The target was the Nop domain of the U4/U6 small nuclear ribonucleoprotein Prp31 from Xenopus laevis.

Target sequence (residues written without a prefix): IAPNLSIIVGASTAAKIMGIAGGLTNLSKMPACNVMLLGAQRKTLTGFSSTSVLPHTGYIYHSEIVQSLPSDLHRKAARLVSAKCTLASRVDSFHENPEGKIGYDLKEEIERKFDKWQE

Starting antibody Fv (heavy chain H:, light chain L:, each numbered sequentially): VH: EVQLVQSGAEVKKPGESLKISCKGSGYSFTSYSIGWVRQMPGKGLEWMGIIRLSKSDIRYSPSFQGQVTISADKSITTAYLQWSSLKASDTAMYYCARGIPPLGAEYWGQGTLVTVSS VL: DIVMTQTPLSSPVTLGQPASISCRSSQSLVNKYGFTFLSWLQQRPGQPPRLLIYDVFTQGSGVPDRFSGSGAGTDFTLKISRVEAEDVGVYYCMQHLGSPHTFGGGTKVEIK

Predicted complex (target, then binder):
Amino acid sequence: IAPNLSIIVGASTAAKIMGIAGGLTNLSKMPACNVMLLGAQRKTLTGFSSTSVLPHTGYIYHSEIVQSLPSDLHRKAARLVSAKCTLASRVDSFHENPEGKIGYDLKEEIERKFDKWQE
Amino acid sequence: EVQLVQSGAEVKKPGESLKISCKGSGYSFTSYSIGWVRQMPGKGLEWMGIIRLSKSDIRYSPSFQGQVTISADKSITTAYLQWSSLKASDTAMYYCARGIPPLGAEYWGQGTLVTVSS
Amino acid sequence: DIVMTQTPLSSPVTLGQPASISCRSSQSLVNKYGFTFLSWLQQRPGQPPRLLIYDVFTQGSGVPDRFSGSGAGTDFTLKISRVEAEDVGVYYCMQHLGSPHTFGGGTKVEIK
């Protein structure tokens, strides 16, 4: 399991992004911009009309931690959360910090940035 | 907020001892490493050594082995760099940096200028 | 020790134009799990170093999109797509695979 990653985005989102990436090691090798897009809708023969989903939004964009903000901050938040998820997945892939203390630090950094954005 | 706050500038004479500090705050201090980096005037960066605080494991660059002592006091979240006998060639800016294996050195202290002159 | 060789030593650039900085390591920076331990740092005049890029291409926190990294193995590049006045400073590559950790000699970026 990925304790540090799961602390940031929750176990459900962590499982989804690890699953689509093909495992924790694969996820940990991805740039943050690619991690942000995991789970994004692909174009189909039905075109864009089949979705109320915003383009270039993946599992992290739709996670509880991002969705807790006003909608005008969602993309900015998804970038920040994805960058921290990249860090957490690297820590977890090295089997570092199994208690998740680094994950709590990273989540606290995210939340402080969120608070600052809304001042 | 993650901060590394270093002790103030020092003016010393050759042969004197010195201990400079790097206080970490806003994060789980013992989950990370603190590295020390020297920058001589007008020169580049030199890695001096690192302390992994989870294990109190200390490693030195061969160039600095025996020249300095790296230590920490976990109870006050502070890392130290120490000389028993300063030389004029120790005149430099000294930085601490917080690291974890994937990042190397994400957060840096403001630096401590050490001037050693007769 | 892993030797890090940076070129150029100085890169005077017209405002708004790209800059490219090269770094070569004396041995592969890839560990047994496939991770590459190469970072780029920026040091603005009178300031401490700042992490720009880690893992060859991953931007650090708060780093503008105009900074990008590329490369593999022993050859790495930092690019600034459109140099701004605030980008003046010295850029260092750093390896943290081997002990001791080592830096390139630095590249000074300045506006001409």
């Amino acid at each position: 399991i990925a304790p540090n990653l799961s602390i940031i985005v929750g176990a459900s989102t962590a499982a989804k992004i690890m699953g689509i990436a093909g495992g924790l090691t694969n996820l940990s090798k991805m740039p943050a911009c690619n991690v942000m897009l995991l789970g994004a809708q692909r174009k189909t023969l039905t075109g864009f009309s089949s979705t109320s989903v915003l383009p270039h939004t993946g599992y992290i964009y739709h996670s509880e931690i991002v969705q807790s903000l006003p909608s005008d901050l969602h993309r900015k938040a998804a970038r920040l959360v994805s960058a921290k998820c990249t860090l957490a997945s690297r820590v977890d892939s090295f089997h570092e910090n199994p208690e998740g203390k680094i994950g709590y630090d990273l989540k606290e950094e995210i939340e402080r940035k969120f608070d600052k954005w809304q001042e | 907020e993650v901060q590394l706050v270093q002790s103030g500038a020092e003016v010393k004479k050759p042969g004197e001892s010195l201990k400079i500090s790097c206080k970490g705050s806003g994060y789980s201090f013992t989950s990370y490493s603190i590295g020390w980096v020297r920058q001589m005037p007008g020169k580049g960066l030199e890695w001096m050594g690192i302390i992994r605080l989870s294990k109190s494991d200390i490693r030195y660059s061969p160039s600095f082995q025996g020249q300095v002592t790296i230590s920490a006091d976990k109870s006050i979240t502070t890392a130290y760099l120490q000389w028993s006998s300063l030389k004029a060639s120790d005149t430099a800016m000294y930085y601490c940096a917080r690291g974890i294996p994937p990042l190397g050195a994400e957060y840096w202290g403001q630096g401590t200028l050490v001037t050693v002159s007769s | 020790d892993i030797v890090m060789t940076q070129t150029p030593l100085s890169s005077p650039v017209t405002l708004g134009q790209p800059a490219s900085i090269s770094c070569r390591s004396s041995q592969s920076l890839v560990n047994k799990y496939g991770f590459t331990f190469l970072s780029w740092l920026q040091q603005r005049p009178g300031q401490p170093p700042r992490l720009l890029i880690y893992d060859v291409f991953t931007q650090g926190s708060g780093v503008p999109d105009r900074f990008s990294g590329s490369g593999a193995g022993t050859d790495f590049t930092l690019k600034i797509s459109r140099v701004e006045a605030e980008d003046v400073g010295v850029y260092y590559c750093m390896q943290h695979l081997g002990s001791p950790h080592t830096f390139g000699g630095g590249t000074k970026v300045e506006i001409k």

All structures and effects on binding described here were inferred by computation, and none was observed experimentally.

Round 1 combined H:S31Y in CDR-H1 with L:N31I in CDR-L1, and predicted binding was reduced. The serine had rested against I102, while the asparagine only grazed F94. The variant could not be placed reliably on the target, so there were no new contacts to explain the loss.

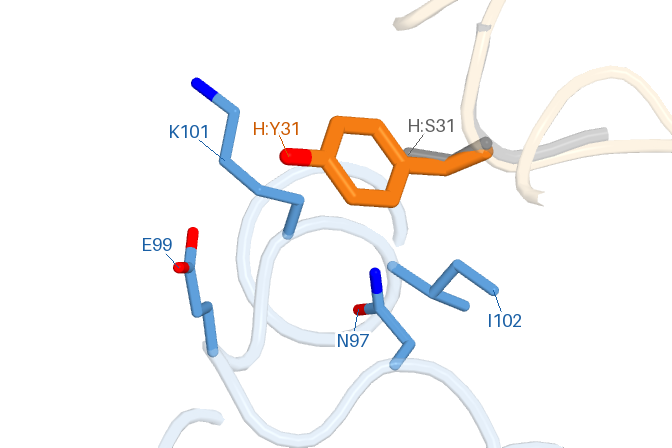
H:S31Y near N97, E99, K101 and I102, with the old side chain gray, the new one orange and target residues blue. The close-ups each come from a single predicted structure, whose polar contacts are dashed; the text goes by what most predictions agree on, which may be fewer bonds.

In round 2, H:R52N in CDR-H2 and H:P102Q in CDR-H3 were predicted to be neutral together. The salt bridge from H:R52 to E96 disappeared, but H:K55 took it over, which may have compensated. The glutamine stayed against F94 and exchanged the proline's packing on R90 and V91 for a backbone hydrogen bond to R90. The starting design was retained.

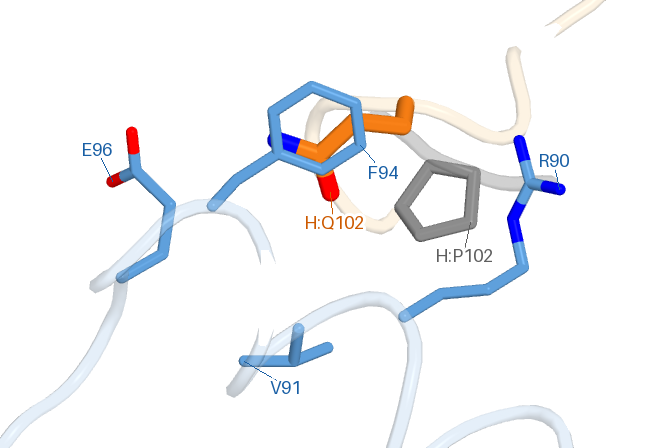
H:P102Q beside target residues R90, V91, F94 and E96.

Round 3 introduced H:L103F in CDR-H3 and L:T58L in CDR-L2, and predicted binding was greatly improved. H:F103 reached R90 while keeping the leucine's contact with L87. L:L58 settled against P31, where the threonine had only skimmed P31, A32 and T86. Either could have helped by burying more nonpolar surface, and both were carried forward.

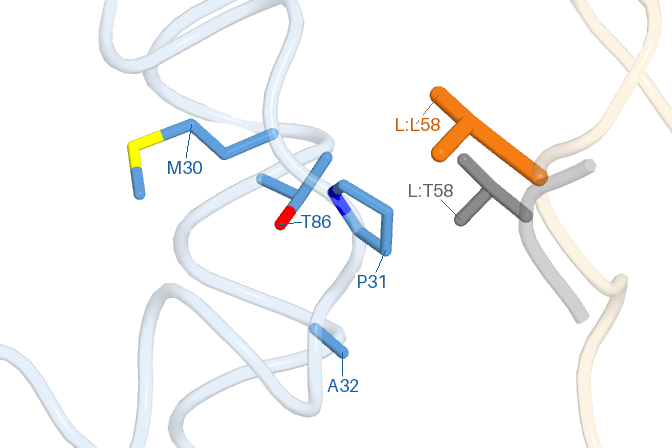
L:T58L with target residues M30, P31, A32 and T86.

H:P102A and the CDR-L3 substitution L:H96F, in round 4, left predicted binding unchanged. The alanine preserved the packing on R90 and F94 and added a backbone hydrogen bond to R90. L:H96 had been marginal to the interface, and phenylalanine found no lasting partner there. Elsewhere, H:S28 lost a hydrogen bond to D105. Neither substitution was kept.

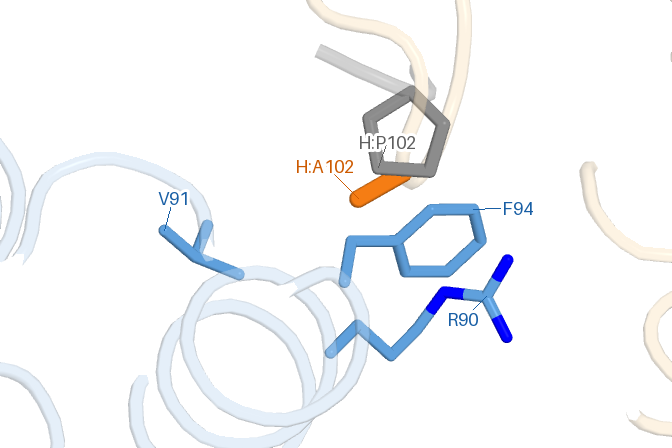
H:P102A next to target residues R90, V91 and F94.

Round 5 paired H:P101L in CDR-H3 with L:Y33K in CDR-L1, a combination predicted to be beneficial. The lysine kept the backbone hydrogen bond to K29 and added a bond to the backbone of S93, a natural role for a long, flexible donor. H:L101 lay only loosely near R90, V91 and E96, whereas the proline had packed against E96. The contacts pointed toward the lysine, though a freer CDR-H3 might also have helped. This became the best design so far.

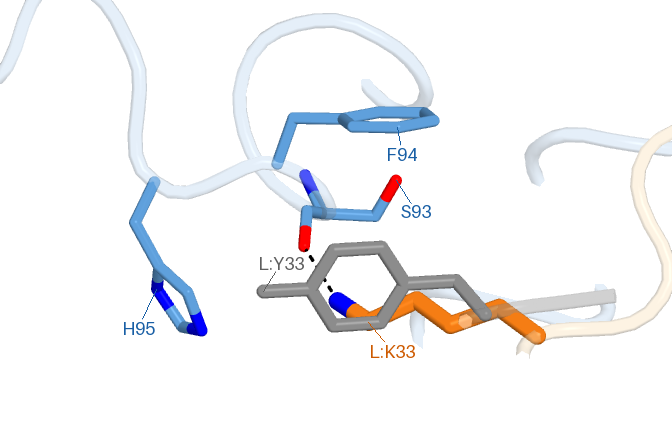
L:Y33K alongside target residues S93, F94 and H95.

With H:I100V in CDR-H3 and L:F35Y in CDR-L1, round 6 produced no change in predicted binding. Tyrosine covered the same patch as phenylalanine (T25, S28, K29, R90 and F94) and gained hydrogen bonds to S28 and S93. The shorter valine lost L87, however, and the H:R52 salt bridge to E96 opened. Gains and losses may have cancelled, and the pair was dropped.

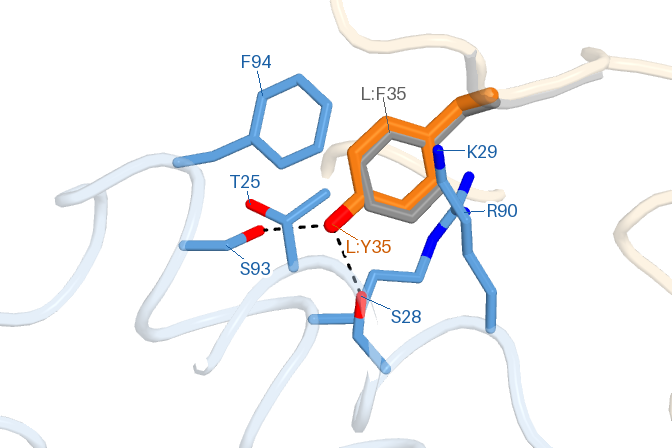
L:F35Y among target residues T25, S28, K29, R90, S93 and F94.

Round 7 tried H:F103L and H:E106D, both in CDR-H3, and predicted binding was probably reduced. The leucine lay against L87, replacing the ring's by now faint contact with R90, while the aspartate lost the glutamate's slight touch on L87. H:I100 also left L87, H:Y32 stopped packing on D105, and H:R52 released E96. These losses may have outweighed the contacts gained, and the variant was set aside.

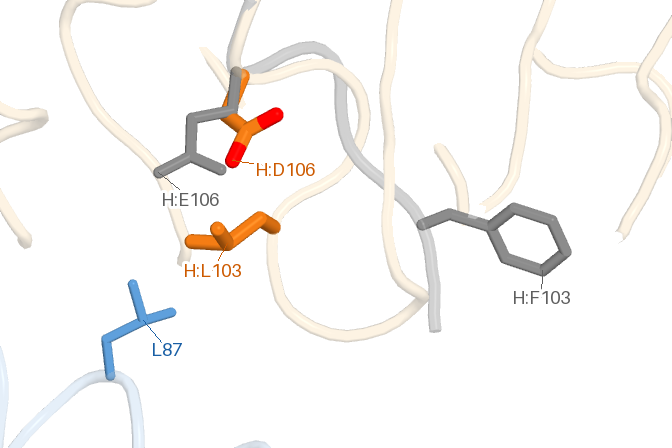
H:F103L and H:E106D near target residue L87, with the old binder superposed on the new pose.

In round 8, the CDR-L2 substitutions L:D55W and L:L58F were predicted to be strongly deleterious. L:D55 had lain against R90 and formed a salt bridge with it, and L:L58 had covered P31. No trustworthy model of the new complex emerged. Removing the countercharge to R90 and crowding the loop with large rings were both plausible causes.

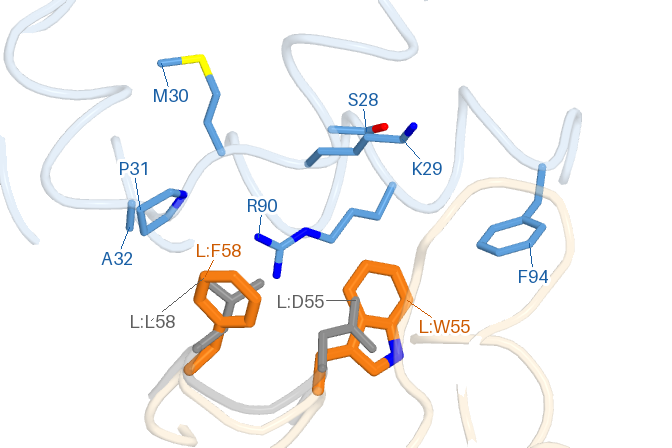
L:D55W and L:L58F with target residues S28 to A32, R90 and F94.

Round 9 brought L:F35Q together with L:S61W in CDR-L2, and predicted binding was reduced. Glutamine hydrogen-bonded to S28 and S93, as tyrosine had, but no longer packed against S28 or R90, suggesting that polar bonds were a poor replacement for the ring. The tryptophan met L80 and K113, where serine had only brushed K84 and K113, and could also have been responsible.

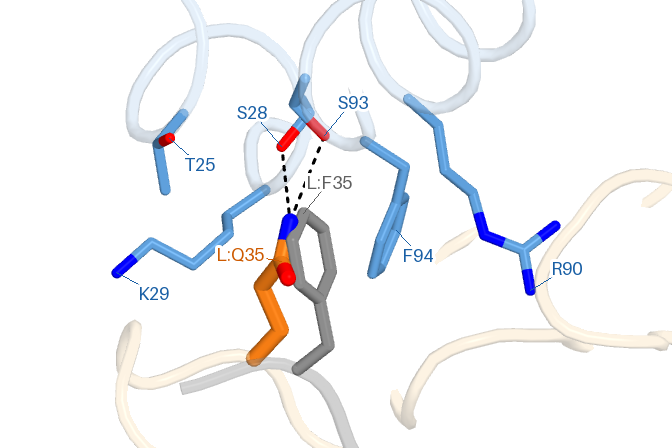
L:F35Q amid target residues T25, S28, K29, R90, S93 and F94.

H:P102A returned in round 10 with L:F57S in CDR-L2, and the pair was predicted to be neutral. The alanine nestled against R90, V91 and F94, where the proline had held only F94, and its backbone bonded to R90 and E96. Against that, serine gave up the light contacts of L:F57 with K29 and P31, H:I100 left L87, and the H:R52 salt bridge broke. The round 5 design remained the best so far.

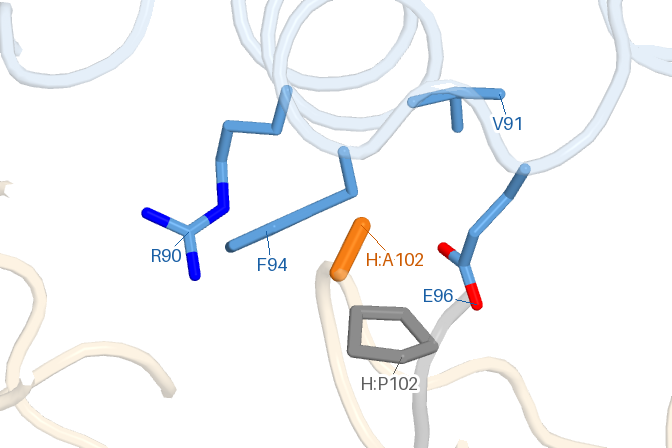
H:P102A with target residues R90, V91, F94 and E96, the old binder overlaid on the new pose.

Round 11 tested H:R52H with H:L101Y, which reduced predicted binding. Tyrosine packed against F94 and E96 more fully than leucine had, but the shorter, largely uncharged histidine did not keep the salt bridge to E96. That bridge had also vanished in neutral rounds, so the contacts gave no clear explanation.

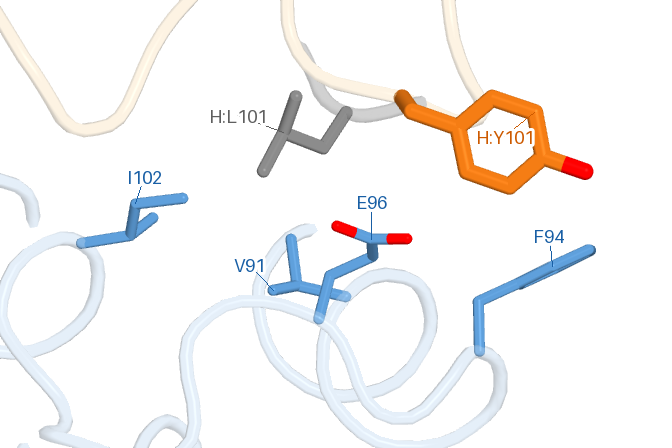
H:L101Y near target residues V91, F94, E96 and I102.

In round 12, H:P102A with H:F103A was predicted to be beneficial. H:A102 again added packing on R90 and V91 to that on F94, with backbone hydrogen bonds to R90 and E96. Unlike proline, alanine has an amide hydrogen to offer an acceptor such as E96. H:A103 only grazed L87, but the ring it replaced had scarcely reached R90. H:I100 shifted from L87 to E96, and H:L101 gained F94 and a backbone bond to E96, while H:R52 let go. Since H:P102A had twice been in neutral pairs, the gain seemed to depend on its partner, perhaps because trimming H:F103 let the loop settle. Both alanines were carried forward.

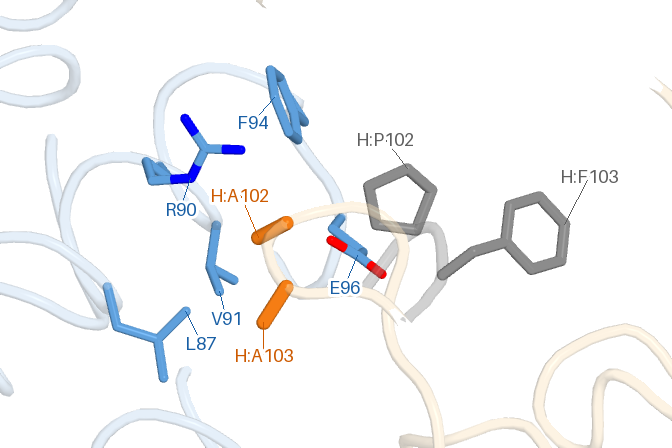
H:P102A and H:F103A with target residues L87, R90, V91, F94 and E96, the old binder superposed on the new pose.

Round 13 combined H:S28Y in CDR-H1 with H:A102W, and predicted binding was unchanged. Tyrosine kept the serine's contact with K101 and backbone bond to D105, and also leaned on D105. Tryptophan retained the backbone bond to R90 and lay against F94 and E96, although the loop's backbone bonds to E96 were lost. Bulk was apparently tolerated here, but the pair was not adopted.

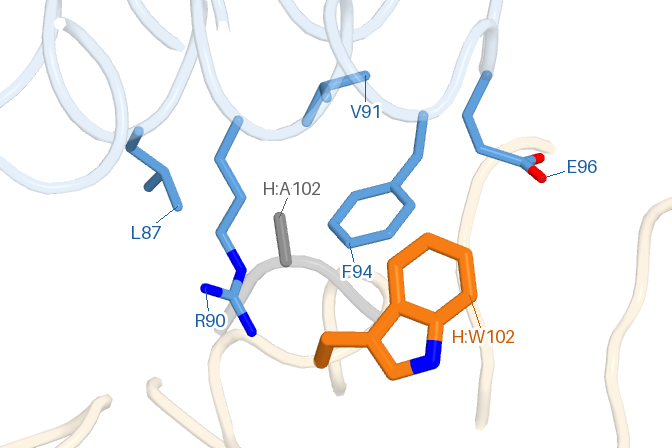
H:A102W beside target residues L87, R90, V91, F94 and E96.

The adjacent CDR-L2 substitutions of round 14, L:L58W and L:Q59W, were predicted to be deleterious. In the best design so far, L:L58 fitted among P31, T86 and R90. Tryptophan instead lay on M30 and P31, as though too large for that space. Neither L:Q59 nor its replacement made a persistent contact.

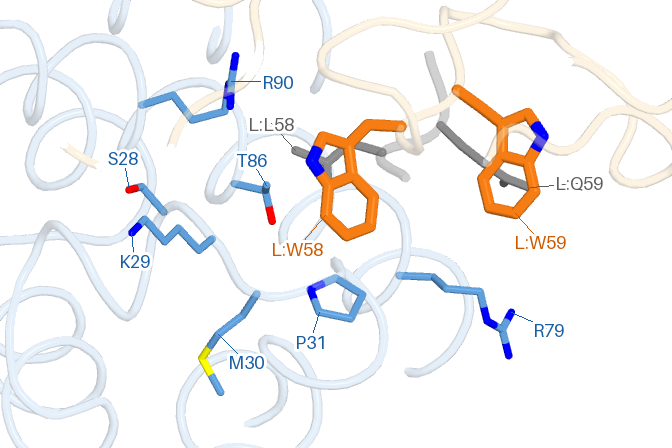
L:L58W and L:Q59W with target residues S28 to P31, R79, T86 and R90.

Round 15 introduced H:Y27N in CDR-H1 and H:A102D, and predicted binding was sharply reduced. Aspartate lost all of the alanine's packing and backbone bonds, plausibly because a carboxylate is costly to bury beside V91 and F94 and is repelled by E96. H:Y27N merely exchanged a glancing contact with D105 for one with K101, though an effect on its own loop could not be excluded.

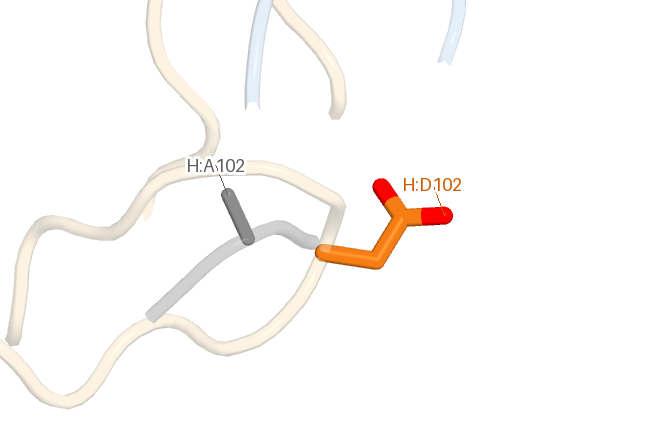
H:A102D with the old binder overlaid on the new pose and no target residue near enough to draw.

For round 16, L:V56A and L:L58T in CDR-L2 were predicted to be deleterious. L:V56 had no stable contact with the target, and neither did the alanine. Returning to threonine removed the packing on P31, T86 and R90, which supported a role for the leucine in round 3 without isolating it.

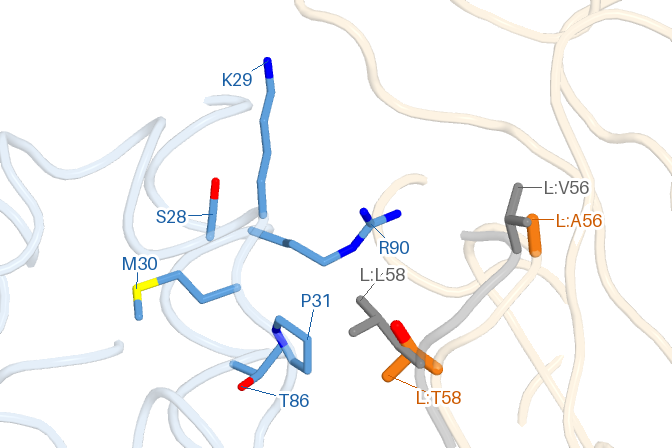
L:L58T and L:V56A with target residues S28 to P31, T86 and R90.

Round 17 paired H:A102P with L:L58N, and predicted binding was greatly reduced. Proline still met R90 and F94 but lost V91 and the backbone bonds to R90 and E96. Asparagine replaced the leucine's packing with a hydrogen bond to the backbone of A32. Both changes probably cost something, and the return of the H:R52 salt bridge evidently did not compensate.

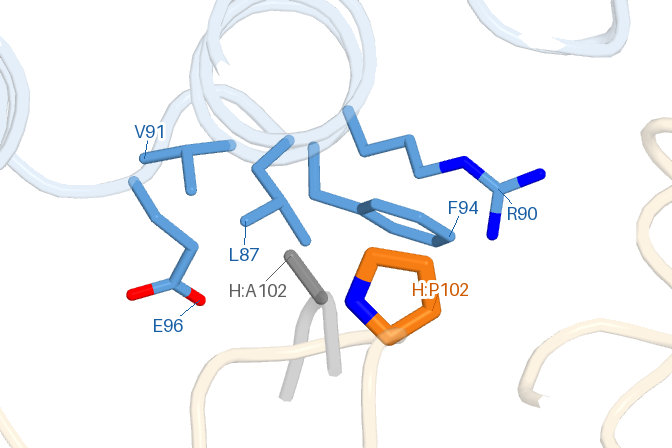
H:A102P near target residues L87, R90, V91, F94 and E96.

In round 18, L:F35M with L:S61W was predicted to be strongly deleterious. Methionine kept S28, K29 and F94 and exchanged T25 for R90, while the tryptophan reached L80 in place of serine's faint contacts with K84 and K113. Across the interface, H:I100 lost its packing on E96 and H:A102 its bond to it. As in round 9, loss of the L:F35 ring came with L:S61W, so their effects could not be separated.

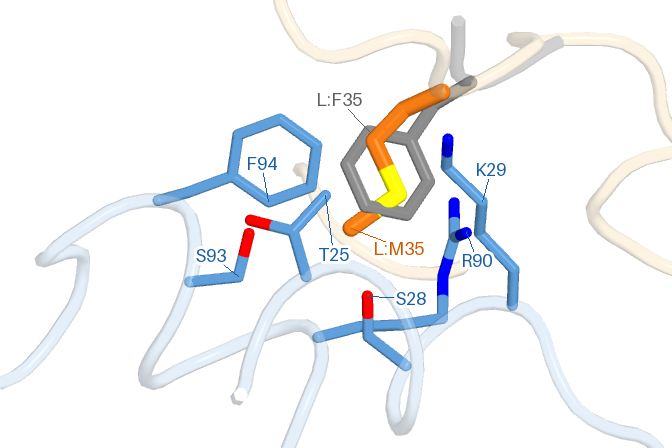
L:F35M among target residues T25, S28, K29, R90, S93 and F94.

The best design overall was that of round 12, which differed from the start by H:P101L, H:P102A, H:L103A, L:Y33K and L:T58L. Its predicted binding was greatly improved over the starting antibody, and its interface was modelled with moderate confidence.

Final sequence: VH: EVQLVQSGAEVKKPGESLKISCKGSGYSFTSYSIGWVRQMPGKGLEWMGIIRLSKSDIRYSPSFQGQVTISADKSITTAYLQWSSLKASDTAMYYCARGILAAGAEYWGQGTLVTVSS VL: DIVMTQTPLSSPVTLGQPASISCRSSQSLVNKKGFTFLSWLQQRPGQPPRLLIYDVFLQGSGVPDRFSGSGAGTDFTLKISRVEAEDVGVYYCMQHLGSPHTFGGGTKVEIK

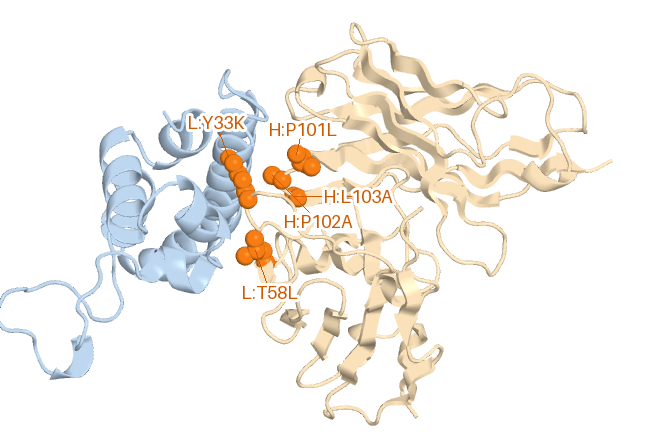
The whole final complex, with the target pale blue, the binder pale orange and side chains that differ from the start as orange spheres.

Taken together, the predictions favored a binder that surrounded R90 and F94 with both chains. In CDR-H3, they favored a proline-free stretch from H:I100 to H:A103, with nonpolar side chains against V91 and F94 and a backbone available to bond with R90 and E96. On the light chain, the preferred side chains were a medium aliphatic one at L:L58 among P31, T86 and R90, an acid at L:D55 opposite R90, phenylalanine or tyrosine at L:F35, and lysine at L:K33 near K29 and S93. H:S28 and H:Y32 held the helix around D105, H:Y107 bonded to E109, L:F37 covered F94, and L:Y54 lay on L87 and R90, although of these only H:S28 was varied. The H:R52 salt bridge and a large side chain in place of H:A103 appeared dispensable.

The predictions disfavored designs with aspartate in place of H:A102, polar or aromatic replacements for L:L58, a nonaromatic residue in place of L:F35, or tryptophans added to CDR-L2. Because every substitution came with a partner, each of these preferences remained an inference, best supported at L:L58, where several different replacements pointed the same way.